The target was a DUF7684 family protein from Pseudomonadota. Its binding site comprised a helical stretch bearing both acidic and hydrophobic side chains, the loop that followed it, and a neighboring strand.

Target sequence: MQYPGKVILVSTSAYQPERDAALLHELLQSKIELFCAVGADARSWEDALDWLLVTDYWDDSYSLITTAHPDESLEEVIEFAQSFHTSSGKAHEPEVLYRK

Starting sequence of the 78-residue minibinder: NKLSLKEIFEKLKEIFEEAEKEGKKNKEIAPEFAKIFKENGATPKEAIRILRGLVSPKGKELLEHLKEEEFEEIINAQ

Backbone model:
């Protein structure tokens, strides 16, 4: 599955490797450029993706910005993501994913 | 005894330079680097920033000359 350059993940629980690793691998294999985690456990998702970059996707040509938004609404984070410019030079809408 | 961020950088620099001499790819040494970062309490953001500095010749030269406090300030300002 291929994801667009900007992804927002809305979750209600912390990252769990057995459940969630496949999604994070798919995001990195898609070469997304922005990842925004939303929810009280957003930091755990941001940290998990960052560690995968260090361990499994270390590539000095790949640029990804990861952010965690534990105290912001989805609407606020969508506006943040919309303002982010990808390397393609086009602003385009983030994809919003939901995970429990 | 946990290593400081600068001490981690210096240790990884030695490993990275040896790997380059042996023709190893970054993926072959990345798990060892991650272990060193985690064992010493580095955050993943700090790890990414140090690695990026390590693979950039200008970044590596800059970081090599920073004092401990300057090193931490530069890494955490990003």
């Amino acid at each position: 599955m291929q994801y667009p350059g900007k992804v927002i993940l809305v979750s209600t629980s912390a990252y769990q490797p057995e459940r969630d690793a496949a999604l994070l691998h798919e995001l990195l294999q898609s070469k997304i450029e922005l990842f925004c985690a939303v929810g009280a456990d957003a930091r755990s998702w941001e940290d998990a993706l960052d560690w995968l970059l260090v361990t499994d996707y270390w590539d000095d040509s790949y640029s990804l910005i990861t952010t965690a938004h534990p105290d912001e609404s989805l609407e606020e984070v969508i506006e943040f993501a919309q303002s982010f410019h990808t390397s393609s030079g086009k602003a385009h809408e983030p994809e919003v994913l939901y995970r429990k | 005894n946990k290593l400081s961020l600068k001490e981690i950088f210096e240790k990884l620099k030695e490993i990275f330079e040896e790997a380059e001499k042996e023709g190893k790819k970054n993926k072959e040494i990345a798990p060892e680097f991650a272990k060193i970062f985690k064992e010493n309490g580095a955050t993943p953001k700090e790890a990414i920033r140090i690695l990026r500095g390590l693979v950039s010749p200008k970044g590596k030269e800059l970081l090599e000359h920073l004092k401990e406090e300057e090193f931490e300030e530069i890494i955490n300002a990003q």

The target's helical stretch presented Glu46, Asp47 and Asp50, followed by Trp51, Leu53, Val54 and Thr55. The loop carried Trp58, Asp60, Tyr62 and Leu64, and the strand carried Thr66. The binder faced this surface with its second and third helices. All structures described here were computed models, and all binding outcomes were predicted from them rather than measured. Each round made a mutation in the best design so far, called the parent sequence.

The first round introduced L51P, which gave a far poorer predicted binder. Leu51, in the binder's third helix, had rested against target Val54 and Trp58, whereas the proline variant could not be placed reliably on the target. Proline lacks both the reach of leucine and the amide hydrogen needed for helical hydrogen bonding, so it probably removed hydrophobic packing and distorted the helix.

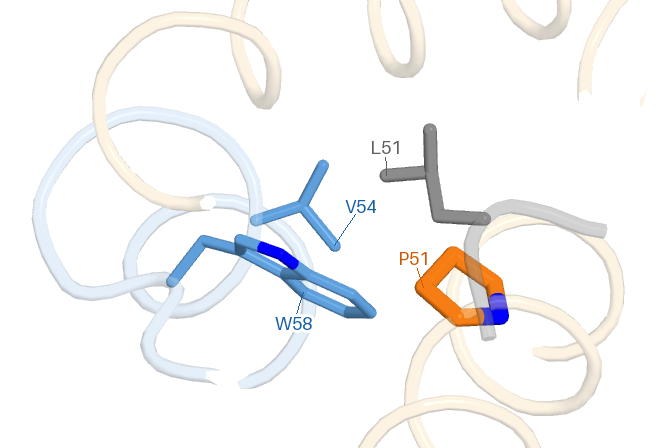
L51P is shown with the old binder side chain in gray, the new one in orange, and target Val54 and Trp58 in blue. Throughout, dashed lines are the polar contacts of just the one model drawn; the description keeps to bonds found in a majority of the models.

With P44R, the second round came out far behind in the prediction. Pro44 of the binder's third helix had nestled against target Asp47, Asp50 and Trp51, and its replacement left no dependable binding mode. Arginine might seem a natural partner for the aspartates, but this position may have had room only for something as compact as the proline ring.

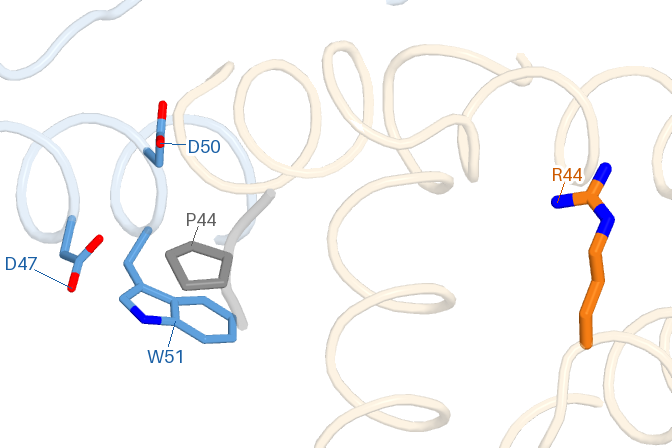
The P44R variant is laid onto the earlier design's pose beside target Asp47, Asp50 and Trp51.

In the third round, the K45E variant was predicted to bind much worse. Binder Lys45 had formed salt bridges with target Glu46 and Asp50 and hydrogen bonds with target Thr66, including its backbone. The variant's position on the target was uncertain. Glutamate cannot normally donate those hydrogen bonds, and its charge would be expected to repel the acidic patch.

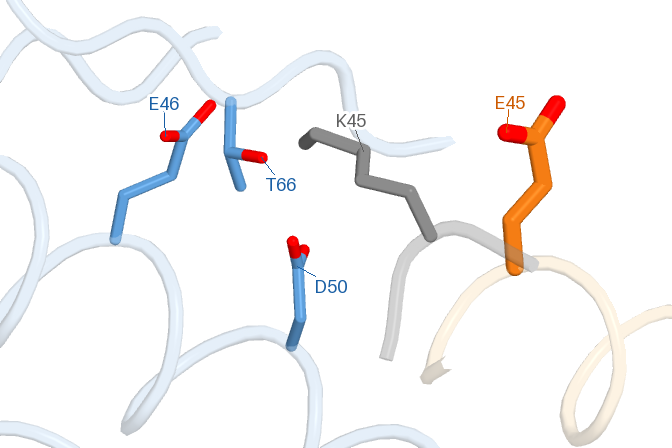
K45E is shown with target Glu46, Asp50 and Thr66.

The fourth round tested K45P at the same position, and the modelled interface deteriorated severely, with no well-defined complex emerging. Proline brings no negative charge, which suggested that losing the lysine's salt bridges and hydrogen bonds was costly even without repulsion. Strain in the helix could also have contributed.

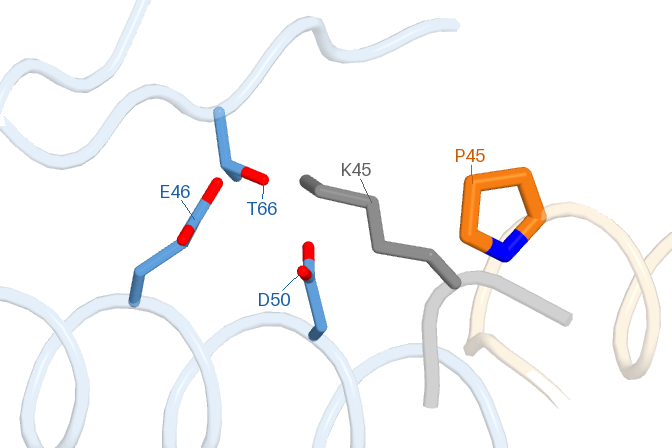
K45P appears alongside target Glu46, Asp50 and Thr66.

K38H, in the fifth round, made a much poorer predicted binder. Lys38, in the binder's second helix, had lain against target Trp51, but the histidine variant found no convincing fit. A lysine can lay its methylene groups along an indole ring, an arrangement that the shorter, stiffer histidine may have been unable to copy.

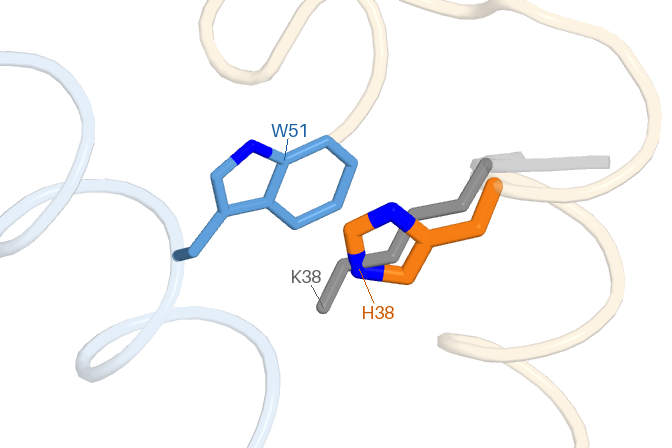
K38H is shown next to target Trp51.

The sixth round brought A34W, which came out far behind the parent sequence in the prediction. Ala34 of the binder's second helix had only grazed target Trp51, Val54 and Thr55, and with tryptophan there the model gave no trustworthy arrangement. Light contact need not imply a large cavity, and the indole was probably too bulky for the gap. The starting design remained the parent sequence.

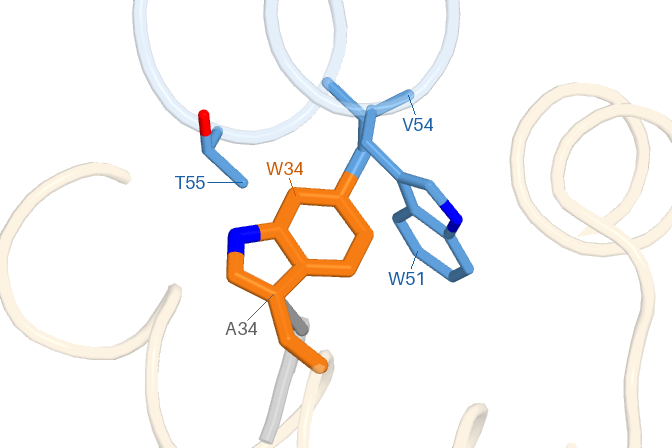
A34W is shown with target Trp51, Val54 and Thr55.

In the seventh round, A30V produced a better predicted binder and was carried forward. Ala30, in the binder's second helix, had touched target Trp58, and valine kept that contact while also reaching target Val54. The modest gain in nonpolar bulk plausibly filled the space between them.

Neighboring contacts rearranged as well. Binder Pro31 met target Thr55, binder Ala34 met target Val54, and binder Asn26 gained a hydrogen bond to target Asp60, while binder Phe16, Asn26 and Ile29 ceased to pack against target Trp58. The benefit may therefore have come partly from a reseating of the helix.

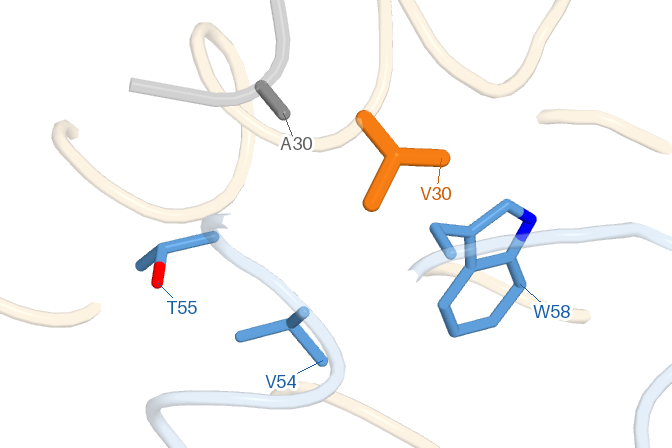
A30V is shown among target Val54, Thr55 and Trp58.

The eighth round added V55R, and the variant was predicted to bind worse. Val55, in the binder's third helix, had by then only brushed target Trp58, whereas arginine formed a salt bridge with target Asp60. Some packing was gained elsewhere, but binder Asn26 lost its hydrogen bond to that same aspartate, and binder Val30 and Pro31 lost their respective contacts with target Trp58 and Thr55. The new ion pair apparently did not repay the disturbance, and valine was retained.

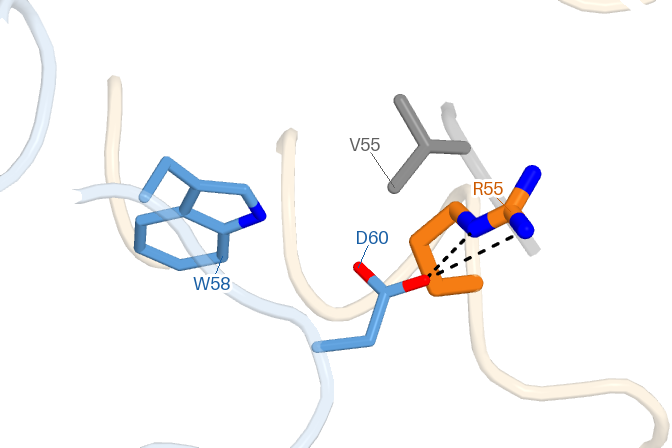
V55R is shown with target Trp58 and Asp60.

N26V came out ahead in the prediction in the ninth round, joining A30V in the parent sequence. Asn26 of the binder's second helix had packed and hydrogen-bonded against target Asp60, while valine made only glancing contact with target Trp58 and Asp60. Farther away, binder Phe37, Lys45 and Ile48 gained packing against target Trp51, Asp50 and Leu53, respectively, although the recent contacts of binder Pro31 and Ala34 lapsed. A peripheral hydrogen bond competes with water and is often worth little, and releasing this one may have let the rest of the interface settle.

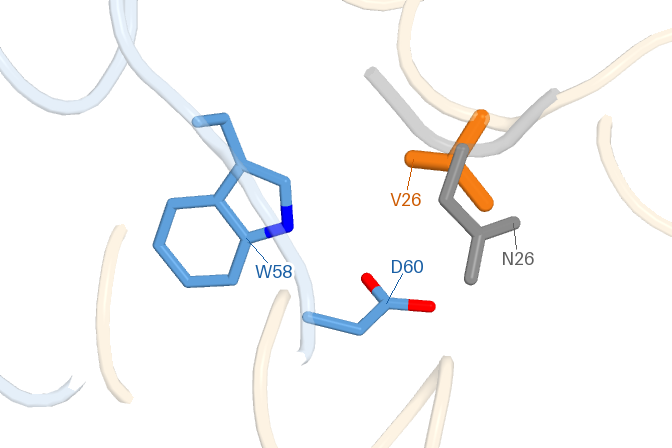
N26V appears near target Trp58 and Asp60.

With K27E in the tenth round, the modelled interface deteriorated sharply. Lys27, in the binder's second helix, had only skimmed target Trp58 and Asp59. Glutamate made no persistent contact, and the binder shifted on the target. Because charges interact at a distance, a likely explanation was that attraction to the acidic loop had become repulsion.

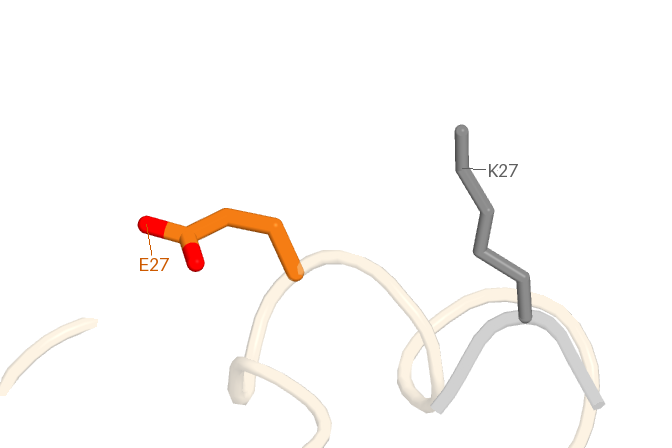
K27E is shown with the old binder laid onto the new pose, with no target residue close enough to be drawn.

The eleventh round tried K45N, a variant predicted to bind far worse. In the parent sequence, binder Lys45 still linked target Glu46, Asp50 and Thr66, and with asparagine no reliable complex was obtained. Asparagine can donate hydrogen bonds but is short and neutral. Together with the glutamate and proline results, this pointed to a need for lysine's positive charge, its reach, or both.

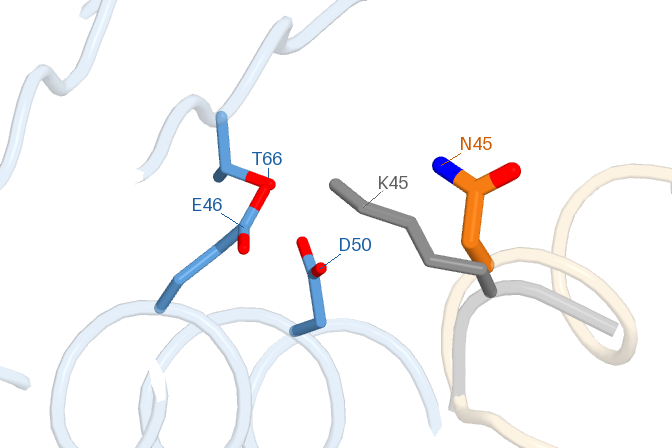
K45N is shown with target Glu46, Asp50 and Thr66.

In the twelfth round, L51I improved the modelled interface and entered the parent sequence. Isoleucine lay against target Val54 and Trp58, just as leucine had. Around it, binder Pro31 regained target Thr55 and binder Ala34 met target Trp51, while binder Lys45, Ile48 and Val55 gave up packing against target Asp50, Leu53 and Asp60, respectively. These exchanges offered no clear explanation. Unlike proline, isoleucine preserved the hydrophobic volume and the backbone amide, and its different branching may have fitted the surface more closely.

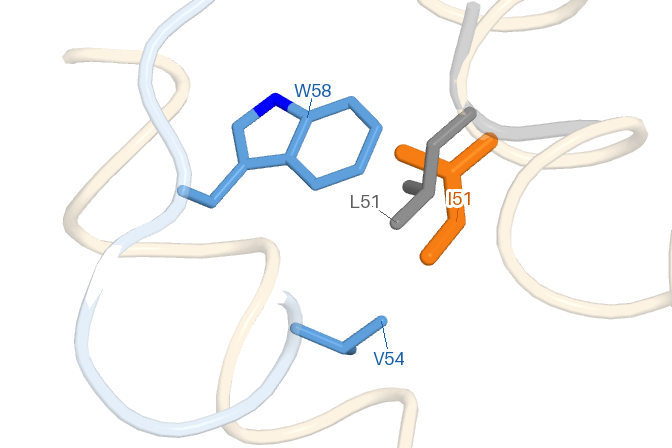
L51I is shown beside target Val54 and Trp58.

K38E, tested in the thirteenth round, yielded a poorer predicted binder. Glutamate still leaned on target Trp51, so no lost contact accounted for the result. Its methylene groups could supply some of the lysine's packing, but a carboxylate was presumably less suited to an electron-rich indole on an acidic surface.

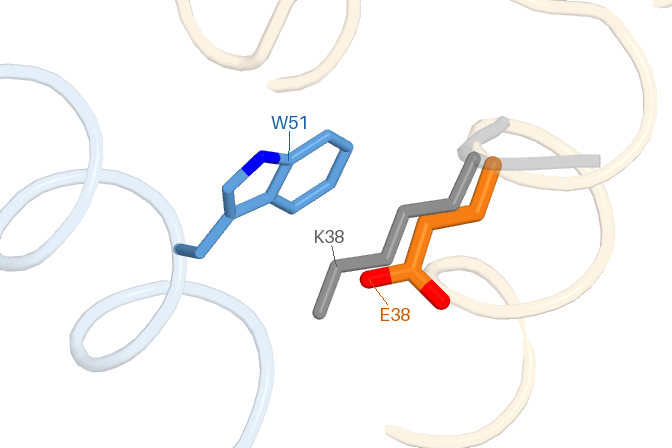
K38E appears next to target Trp51.

The fourteenth round introduced R52I, which came out about level in the prediction. Arg52, in the binder's third helix, had packed against target Trp58, and isoleucine did likewise. The contact seemed to depend on nonpolar surface more than on charge. The parent sequence kept its arginine.

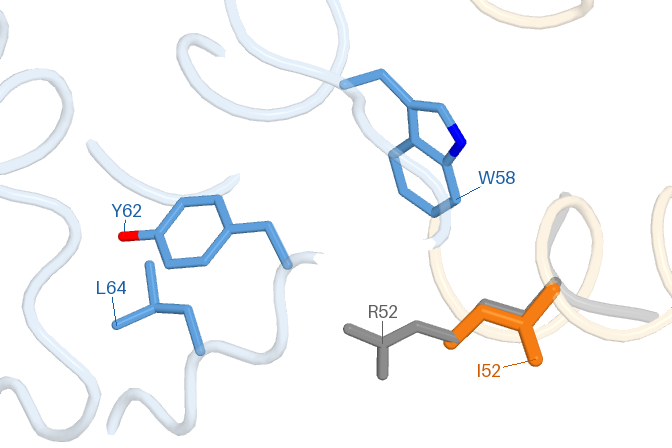
R52I is shown with target Trp58, Tyr62 and Leu64.

R52L, in the fifteenth round, left predicted binding essentially unchanged and was not adopted. Leucine also maintained the contact with target Trp58. That arginine, isoleucine and leucine served about equally suggested a position with loose requirements for shape.

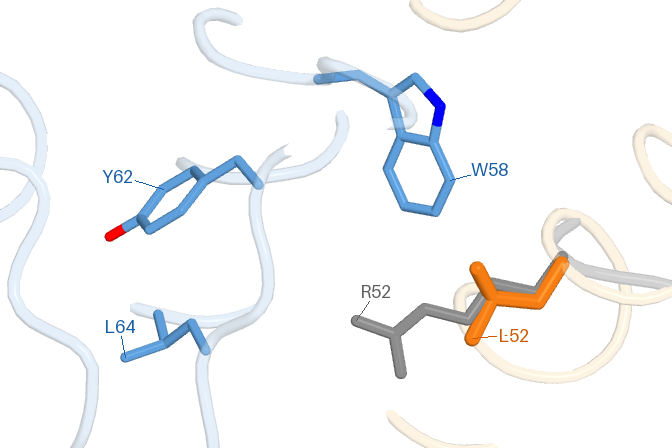
R52L is shown with target Trp58, Tyr62 and Leu64.

The sixteenth round applied K38H to the updated parent sequence, and the variant was predicted to bind much worse. Where binder Lys38 had lain along target Trp51, histidine again left the binding mode unresolved. The mutations acquired in the meantime had evidently not made the position tolerant of this ring.

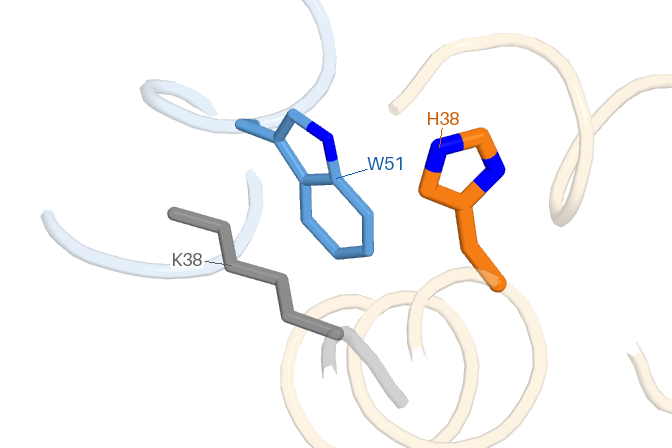
The K38H variant is laid onto the earlier design's pose beside target Trp51.

In the seventeenth round, K38V came out far behind in the prediction. Valine still touched target Trp51, but binder Phe37 and Ala47 lost their packing against that ring, and binder Ile51 lost target Val54. A new hydrogen bond from binder Arg52 to the backbone of target Tyr62 did not compensate. Since glutamate had cost less than valine or histidine, a flexible side chain without bulk near the backbone appeared to matter more here than charge alone.

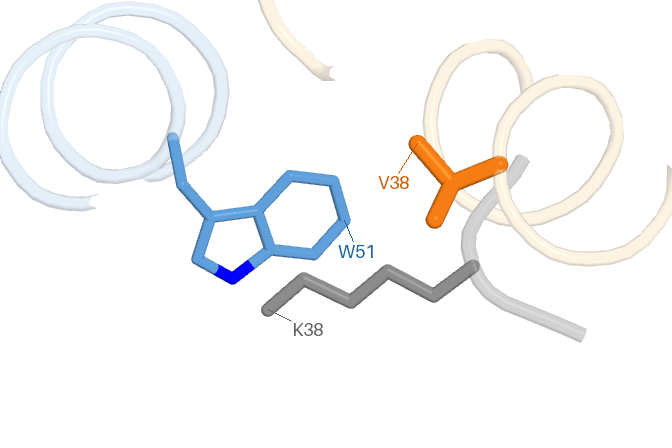
K38V is shown next to target Trp51.

The best design overall carried N26V, A30V and L51I. It was predicted to bind far better than the starting design, and its interface was modelled with confidence.

Final sequence: NKLSLKEIFEKLKEIFEEAEKEGKKVKEIVPEFAKIFKENGATPKEAIRIIRGLVSPKGKELLEHLKEEEFEEIINAQ

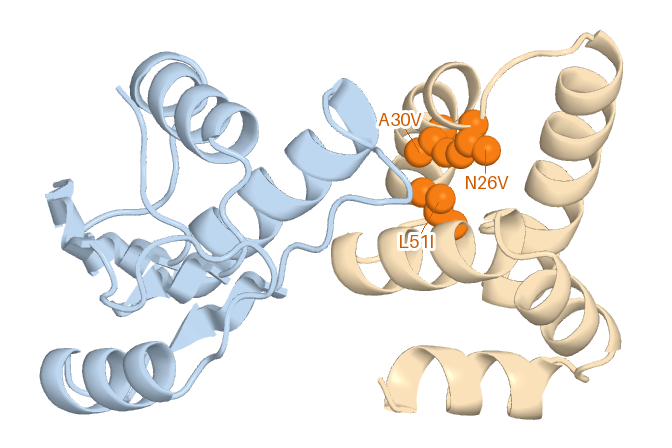
The whole final complex is shown with the target in pale blue, the binder in pale orange, and the side chains that differ from the start as orange spheres.

The predictions favored a binder that covered the target's Trp51, Val54 and Trp58 with closely fitted side chains and met its acidic patch with a positive charge. Target Trp58 was best served by medium-sized aliphatic groups, supplied by binder Val30, Ile48 and Ile51, with the isoleucines also covering target Val54. Target Trp51 was surrounded by binder Ala34, Phe37, Lys38, Pro44 and Ala47. Among the variants tried there, the predictions preferred a small residue at 34, a long, flexible lysine at 38 and a compact proline at 44. Binder Lys45 provided the polar anchor to target Glu46, Asp50 and Thr66, and no tested substitute could replace it.

At the binder's margins, valine was favored over a hydrogen-bonding asparagine at 26, and position 52 accepted arginine, isoleucine or leucine alike. The predictions disfavored negative charge at binder positions 27, 38 and 45, proline at 45 and 51, bulky replacements at 34 and 44, and histidine or valine at 38. They also disfavored arginine at 55, whose added salt bridge came with the loss of existing contacts nearby.